# A minibinder against adenylylsulfate kinase

The target was adenylylsulfate kinase from Campylobacterales.

Target sequence: MQGTLVYITGLSGSGKSTLAKAVVNDLLNLFKIHAIYLDGDLLRSCVSNDNYTLQGRLEMASYYVKVAKLLVDQGFIVVLSTISMFEAVRTFNRENFENYLEVFLDVSEEIRKNRDPKDFYKSNIQNMAGLNQTIELPTKSHLVFKDNYDIRCASKNIVEKII

Starting binder sequence: GAEESLARIDALEAILERLQADPGSDEEELEEALEEAVEAIEEEENPKIKAKLQVVVQLVNALIHNPTEDAIKNVSPIVRDQLSEARAEA

Co-folded model of the target and the binder:
């Protein structure tokens, strides 16, 4: 009856969306499980929120996980990809989701820039546009994939931990 | 335009209404209706509307394949909120 939250976080260009989609696809193709994919960029567009202050970003990150909580409580597997780096949100997740897998994509700036220059550039502009605030990198994630991790292997590792 | 956006919103609302009226109705028929809605949503020109409808597609797809009374009852308000916001944007 209880679902699962898979929370994939990392800085822009770390492959969050690509990995999240691979996980959803593997769940469907290997296990016939229709997981729910929540993309942080998509969710921001769903809420007309142009408040990029620390408080605004925290409110958006909190919204994402509250939607995920409601869905997980219905028994769904929810894969949530987000750039948001708030320890308070990750603490909420650990305390409020019975089945929770936190995944941190710890990819260096150089690799992130080379992998997707357009996305990296956009993220840097937003960060510099008056949102130069503390980034609270995860230190307690269940899985950490670094630098040139293999997306297919990472997806299988994630799926193995939640099946 | 607005008329086309509203039609896309209406299509998704109709699928949700079928799920609410008869939980566990024909999965294949609902999948086909959703596929048609997805194709129409790809033509949506307003990015805010498109994003909201894409979230709704994810939720409705999950309900079609796991149509328990509790899931439909508890997830439907989220779907309706997104559709209402999309309608306001149109």
């Amino acid at each position: 009856m209880q679902g699962t939250l898979v929370y994939i976080t990392g800085l822009s260009g770390s492959g969050k969306s690509t990995l999240a989609k691979a996980v959803v696809n593997d769940l469907l193709n290997l296990f016939k499980i229709h997981a729910i994919y929540l993309d942080g960029d998509l969710l921001r567009s769903c809420v007309s929120n142009d408040n990029y202050t620390l408080q605004g970003r925290l409110e958006m990150a909190s919204y994402y996980v509250k939607v995920a909580k409601l869905l997980v409580d219905q028994g769904f597997i929810v894969v949530l990809s987000t750039i948001s780096m708030f320890e308070a949100v990750r603490t909420f997740n650990r305390e409020n989701f019975e089945n929770y897998l936190e995944v941190f994509l710890d990819v260096s700036e150089e690799i992130r820039k080379n992998r997707d220059p357009k996305d990296f550039y956009k993220s840097n502009i937003q960060n510099m546009a008056g949102l130069n605030q503390t980034i609270e990198l995860p230190t307690k994630s269940h899985l950490v994939f670094k630098d040139n991790y293999d997306i297919r292997c990472a997806s299988k590792n994630i799926v193995e931990k939640i099946i | 335009g607005a008329e086309e956006s509203l039609a896309r919103i209406d299509a998704l609302e109709a699928i949700l209404e079928r799920l609410q009226a008869d939980p566990g109705s024909d999965e294949e028929e609902l999948e086909e209706a959703l596929e048609e809605a997805v194709e129409a949503i790809e033509e949506e020109e307003n990015p805010k509307i498109k994003a909201k409808l894409q979230v709704v597609v994810q939720l409705v797809n999950a309900l079609i394949h796991n149509p328990t009374e509790d899931a439909i009852k508890n997830v439907s308000p989220i779907v309706r909120d997104q559709l209402s916001e999309a309608r306001a944007e149109a």

Every structure here was predicted, and every binding outcome was computed from the modelled interface rather than measured.

## The contact faces of binder helices 3 and 4

The first step was A62→L, in helix 3 of the binder. It ranked far lower than the starting design, which remained the baseline. The alanine had rested against the target's I36 and F76, whereas the leucine variant could not be placed on the target with confidence. Leucine suits such hydrophobic neighbours chemically, so the likely trouble was size: where a helix lies close to its partner, there may be room for a methyl group and little more.

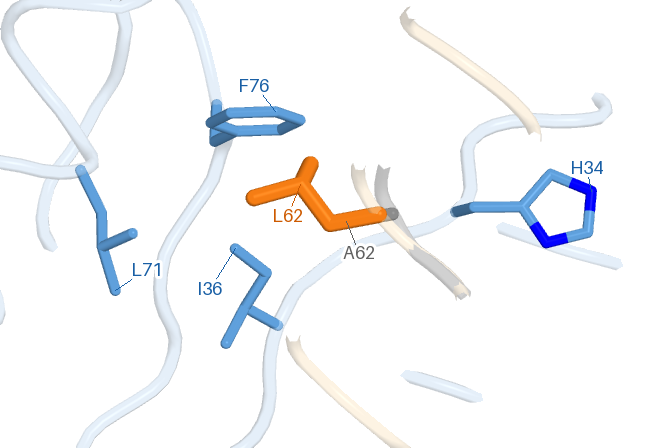
A62→L laid onto the baseline's pose near target H34, I36, L71 and F76, with the old side chain in gray, the new one in orange and the target's residues in blue. The close-ups each come from a single predicted structure, whose polar contacts are dashed; a bond that most other predictions lack is treated as absent in the text.

Next came V55→I, earlier in the same helix, and the ranking stayed about the same. Both valine and isoleucine lay against the target's L42 and C46. The two are hydrophobic and branched at the β-carbon, and isoleucine's extra carbon reached no new partner. The baseline kept V55.

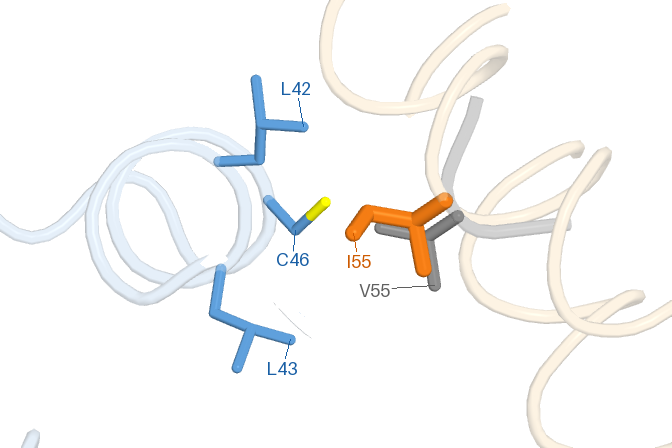
V55→I with target residues L42, L43 and C46.

In binder helix 4, I78→L outperformed the baseline in silico and was carried forward. The residue touched the target's L70 both before and after, so the contacts alone did not explain the gain. Leucine has the same volume as isoleucine but branches farther from the backbone, and it generally sits more comfortably in a helix. Either its shape or that helical preference may have helped.

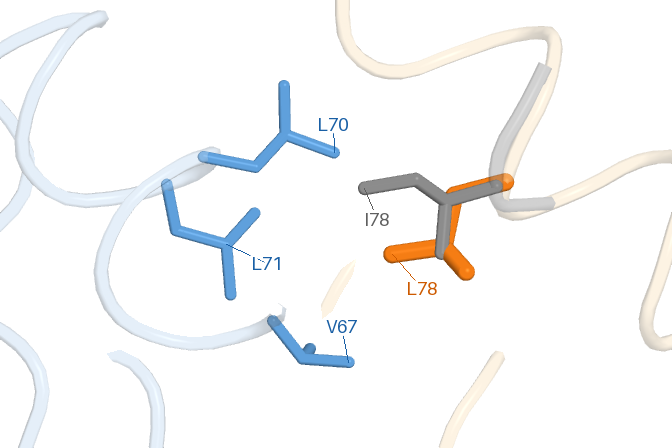
I78→L beside target residues V67, L70 and L71.

The following step, A62→D in helix 3, ranked far worse than the new baseline and was dropped. Alanine's contacts with the target's I36 and F76 gave way to a complex with no reliable predicted arrangement. Aspartate is larger than alanine and also charged, and burying a carboxylate against nonpolar side chains strips away its water without compensation. Together with the leucine result, this suggested that the site needed something both small and nonpolar.

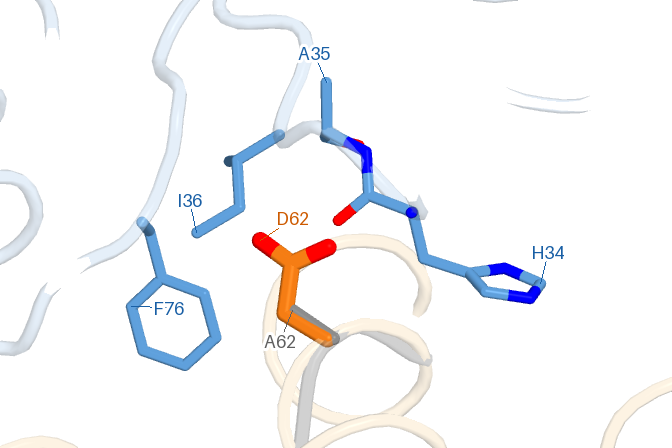
A62→D superimposed on the baseline's pose, with target H34, A35, I36 and F76.

## The start of helix 3 and the target's C46

Reversing a charge near the start of helix 3 with K48→E left the design roughly level with the baseline. The lysine had only grazed the target's S45 and S48, and the glutamate made no consistent contact. Elsewhere, binder K52 lost its hydrogen bond to the backbone of target C46, and binder V55 lost touch with target L42, without an evident cost. Position 48 seemed too peripheral in this design for its charge to matter much, and K48 stayed.

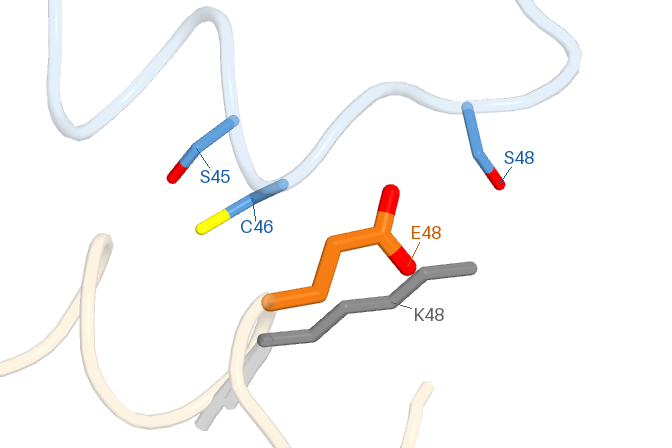
K48→E near target residues S45, C46 and S48.

One helical turn along, K52→N ranked far higher and became part of the baseline. Lysine had hydrogen-bonded to the backbone of target C46 while also leaning against that residue, and asparagine kept just the hydrogen bond. Around it the interface shifted: binder K48 gained its own hydrogen bond to the C46 backbone, binder Q58 settled against target Y37, and binder L78 lost contact with target L70.

A plausible reading is that the short amide reached the backbone with less bulk and less flexibility to give up than lysine, letting helix 3 seat better. A substitution can matter through what it allows the rest of the interface to do, even when its own partner stays the same.

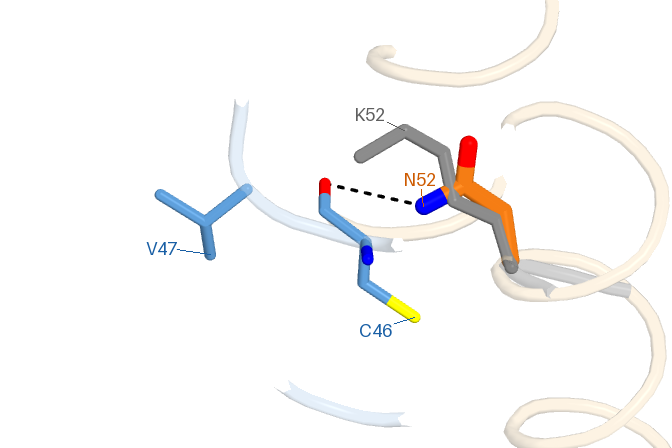
K52→N with target residues C46 and V47.

## Around the target's H34 and F76

With L63→V, late in helix 3, the design underperformed the baseline in silico by a wide margin, so L63 was retained. Leucine had made only a glancing contact with target F76, yet the valine variant yielded no trustworthy model of the complex. So slight a contact hardly accounted for the result. Leucine may have supported the binder's own fold, which the smaller, less helix-friendly valine could have disturbed.

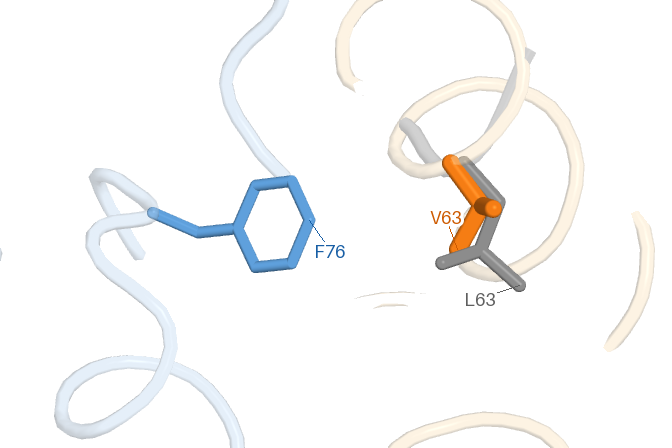
L63→V laid onto the baseline's pose beside target F76.

The substitution N66→Y, in the loop between binder helices 3 and 4, ranked far lower and was not kept. Asparagine had rested on target F76. Tyrosine preserved that contact, added one with target H34, and hydrogen-bonded to the backbone of target K32 and H34.

The losses appeared at the opposite end of helix 3, where binder K48 and N52 both gave up their hydrogen bonds to the target's C46 backbone and binder A51 parted from target S45. The large ring may have levered the helix out of position. New contacts at a substituted residue have to be weighed against changes across the whole interface.

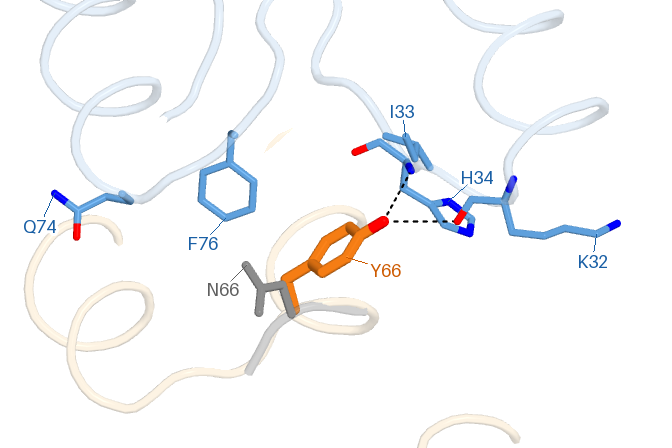
N66→Y among target residues K32, I33, H34, Q74 and F76.

At the end of helix 3, H65→E ranked far worse, and the baseline kept its histidine. H65 had both lain against target H34 and formed a hydrogen bond with it, while the glutamate variant had no dependable predicted placement. Glutamate can accept hydrogen bonds, but it lacks a flat ring and brings a negative charge. Either difference could have been responsible, and this step did not separate them.

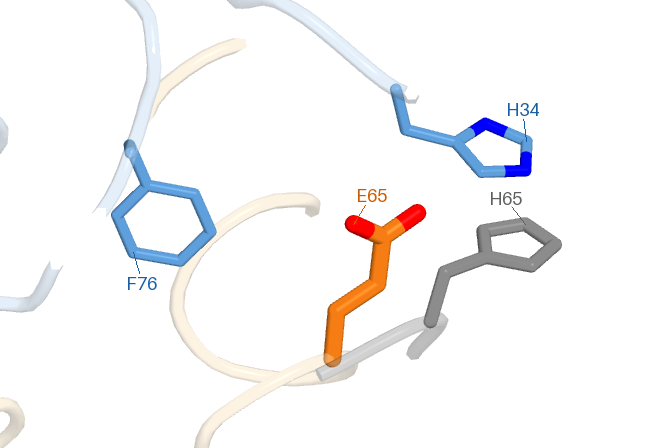
H65→E with target residues H34 and F76.

Early in helix 4, A71→S made little difference to the ranking. Serine met the target's F76 just as alanine had. It is nearly as small, and its hydroxyl was apparently tolerated without finding a hydrogen-bond partner on the target. A71 remained in the baseline.

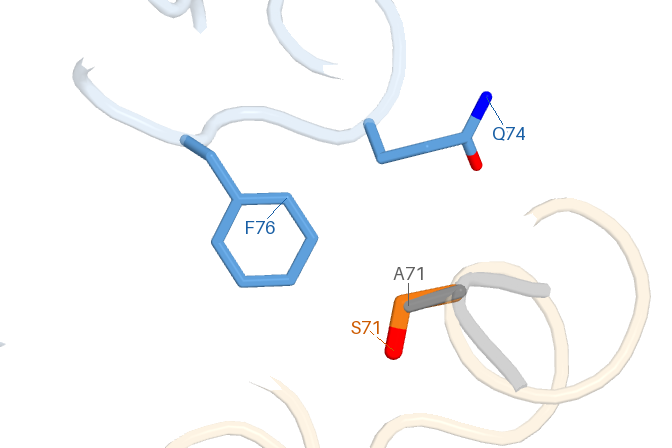
A71→S next to target residues Q74 and F76.

## The target's C46 and the adjoining hydrophobic surface

Back in helix 3, N52→R ranked lower than the baseline and was set aside. Arginine retained asparagine's hydrogen bond to the backbone of target C46 and also pressed against that residue, much as the original lysine had. Binder L78 regained target L70, but binder K48 lost its hydrogen bond to C46, and binder A51 and Q58 lost their packing against target S45 and Y37, respectively. This largely reversed the changes that had come with asparagine, suggesting that a long side chain here held the helix in a less favorable position.

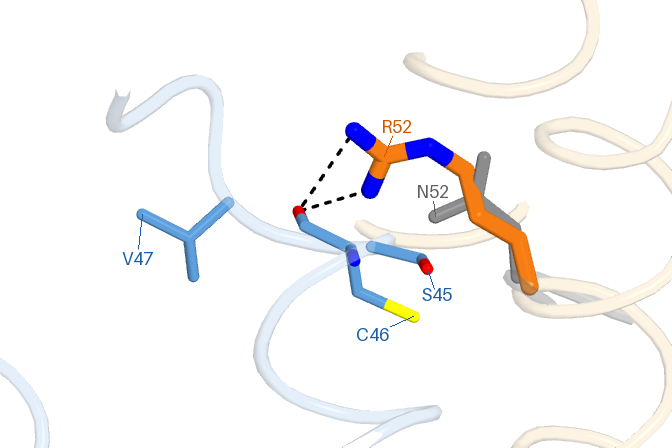
N52→R near target residues S45, C46 and V47.

At the same position, N52→W underperformed heavily in silico, leaving N52 in place. Tryptophan also hydrogen-bonded to the target's C46 backbone and lay against C46. Binder V55 picked up target L43, while binder A51 lost target S45 and binder Q82 lost target C46. Lysine, asparagine, arginine and tryptophan had all been able to form the backbone hydrogen bond, so that bond could not explain their order. Size was the likelier reason, since the smallest of them ranked best.

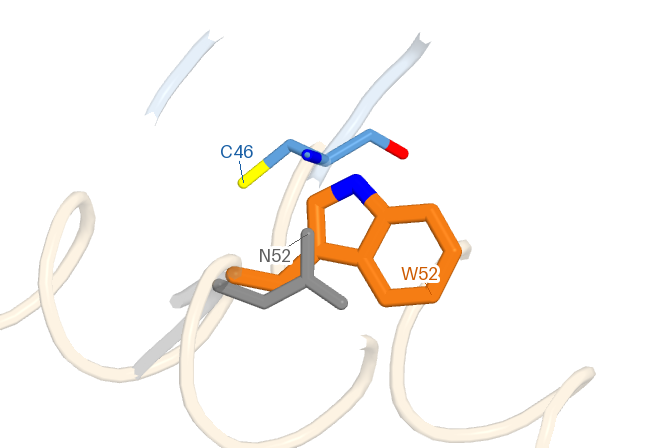
N52→W beside target residue C46.

In helix 4, Q82→F ranked higher and joined the baseline. Glutamine had touched target C46, and phenylalanine reached both C46 and L43, while binder L78 gained a contact with target L71. An aromatic ring probably suited this nonpolar patch better than an amide did. The gain came even though binder K48 lost its hydrogen bond to the C46 backbone and binder V55 lost contact with C46, so neither interaction appeared essential.

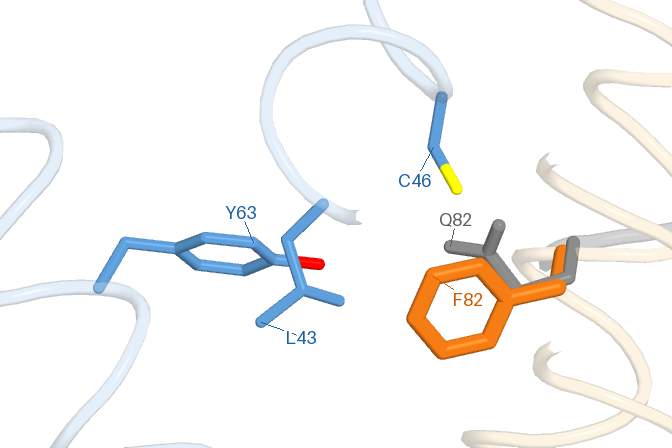
Q82→F with target residues L43, C46 and Y63.

The step K48→Q, near the start of helix 3, ranked about even with that baseline. By now the lysine lay against the target's C46 and V47. Glutamine kept the C46 contact, gave up V47 and added a hydrogen bond to the C46 backbone. The exchange seemed to balance out, in keeping with the position's earlier tolerance of glutamate, and K48 was kept.

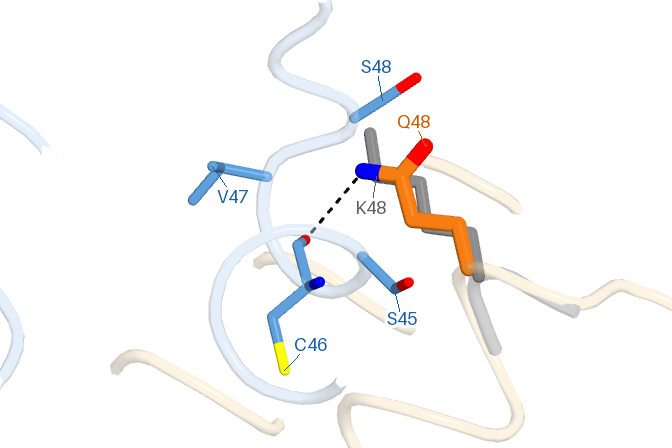
K48→Q near target residues S45, C46, V47 and S48.

With V75→M in helix 4, the ranking was essentially unchanged. Valine had contacted target L71, and the longer methionine extended to target Q74 and F76 as well. The wider reach brought no clear predicted benefit, perhaps because holding a flexible side chain still offset the added packing. The baseline retained V75.

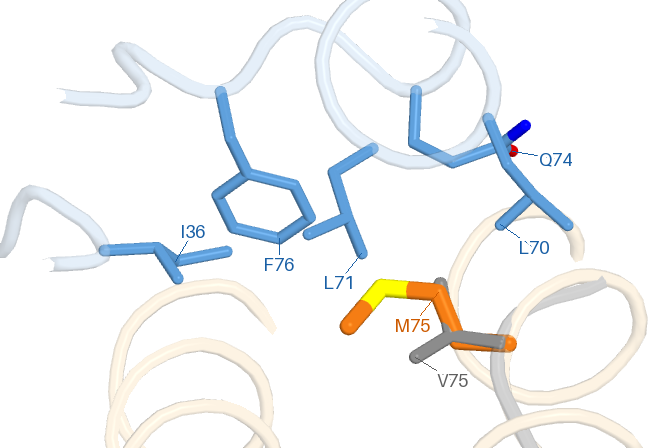
V75→M among target residues I36, L70, L71, Q74 and F76.

## The whole interface

The best design overall carried K52→N, I78→L and Q82→F. It ranked far higher than the starting design, and its interface was predicted with confidence.

Final binder sequence: GAEESLARIDALEAILERLQADPGSDEEELEEALEEAVEAIEEEENPKIKANLQVVVQLVNALIHNPTEDAIKNVSPLVRDFLSEARAEA

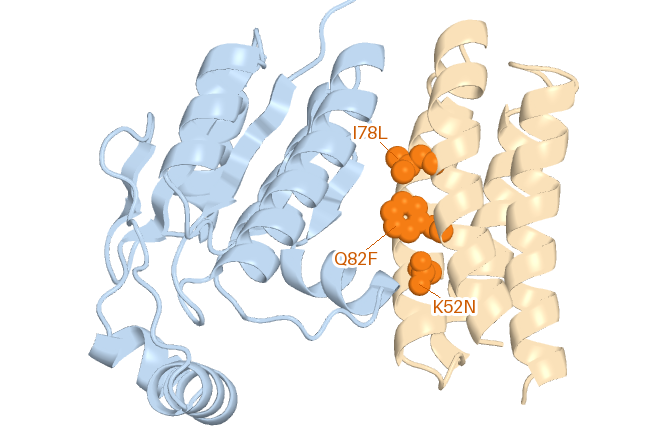
The whole final complex, with the target in pale blue, the binder in pale orange and the side chains that differ from the start as orange spheres.

The predictions favored a binder that covered the target's hydrophobic surface with helices 3 and 4. In helix 3, A51, Q54 and V55 met target L42, L59 met target I36 and L71, and A62 fitted against target I36 and F76. In helix 4, V75 rested on target L71. Leucine was preferred to isoleucine at binder position 78, ending up against target V67 and L71, and phenylalanine was preferred to glutamine at 82, against target L43 and C46.

Polar side chains complemented this packing. Binder N52 and Q58 hydrogen-bonded to the target backbone at C46 and Y37, and binder N61 and N74 to target H34 and Q74, respectively. Of these positions only 52 was varied, and there the predictions favored a compact amide over lysine, arginine or tryptophan. The roles of unvaried residues were inferred from modelled contacts alone.

The predictions were least forgiving near the target's H34 and F76. There they favored keeping binder A62 small and nonpolar, with neither leucine's bulk nor aspartate's charge, and avoiding valine in place of L63, glutamate in place of H65 and tyrosine in place of N66. Binder positions 48, 55, 71 and 75 tolerated the substitutions tried without benefiting from them. Overall, predicted binding was best with a close fit at the H34 and F76 end, a short polar side chain at the C46 backbone, and well-fitting hydrophobic side chains along helix 4.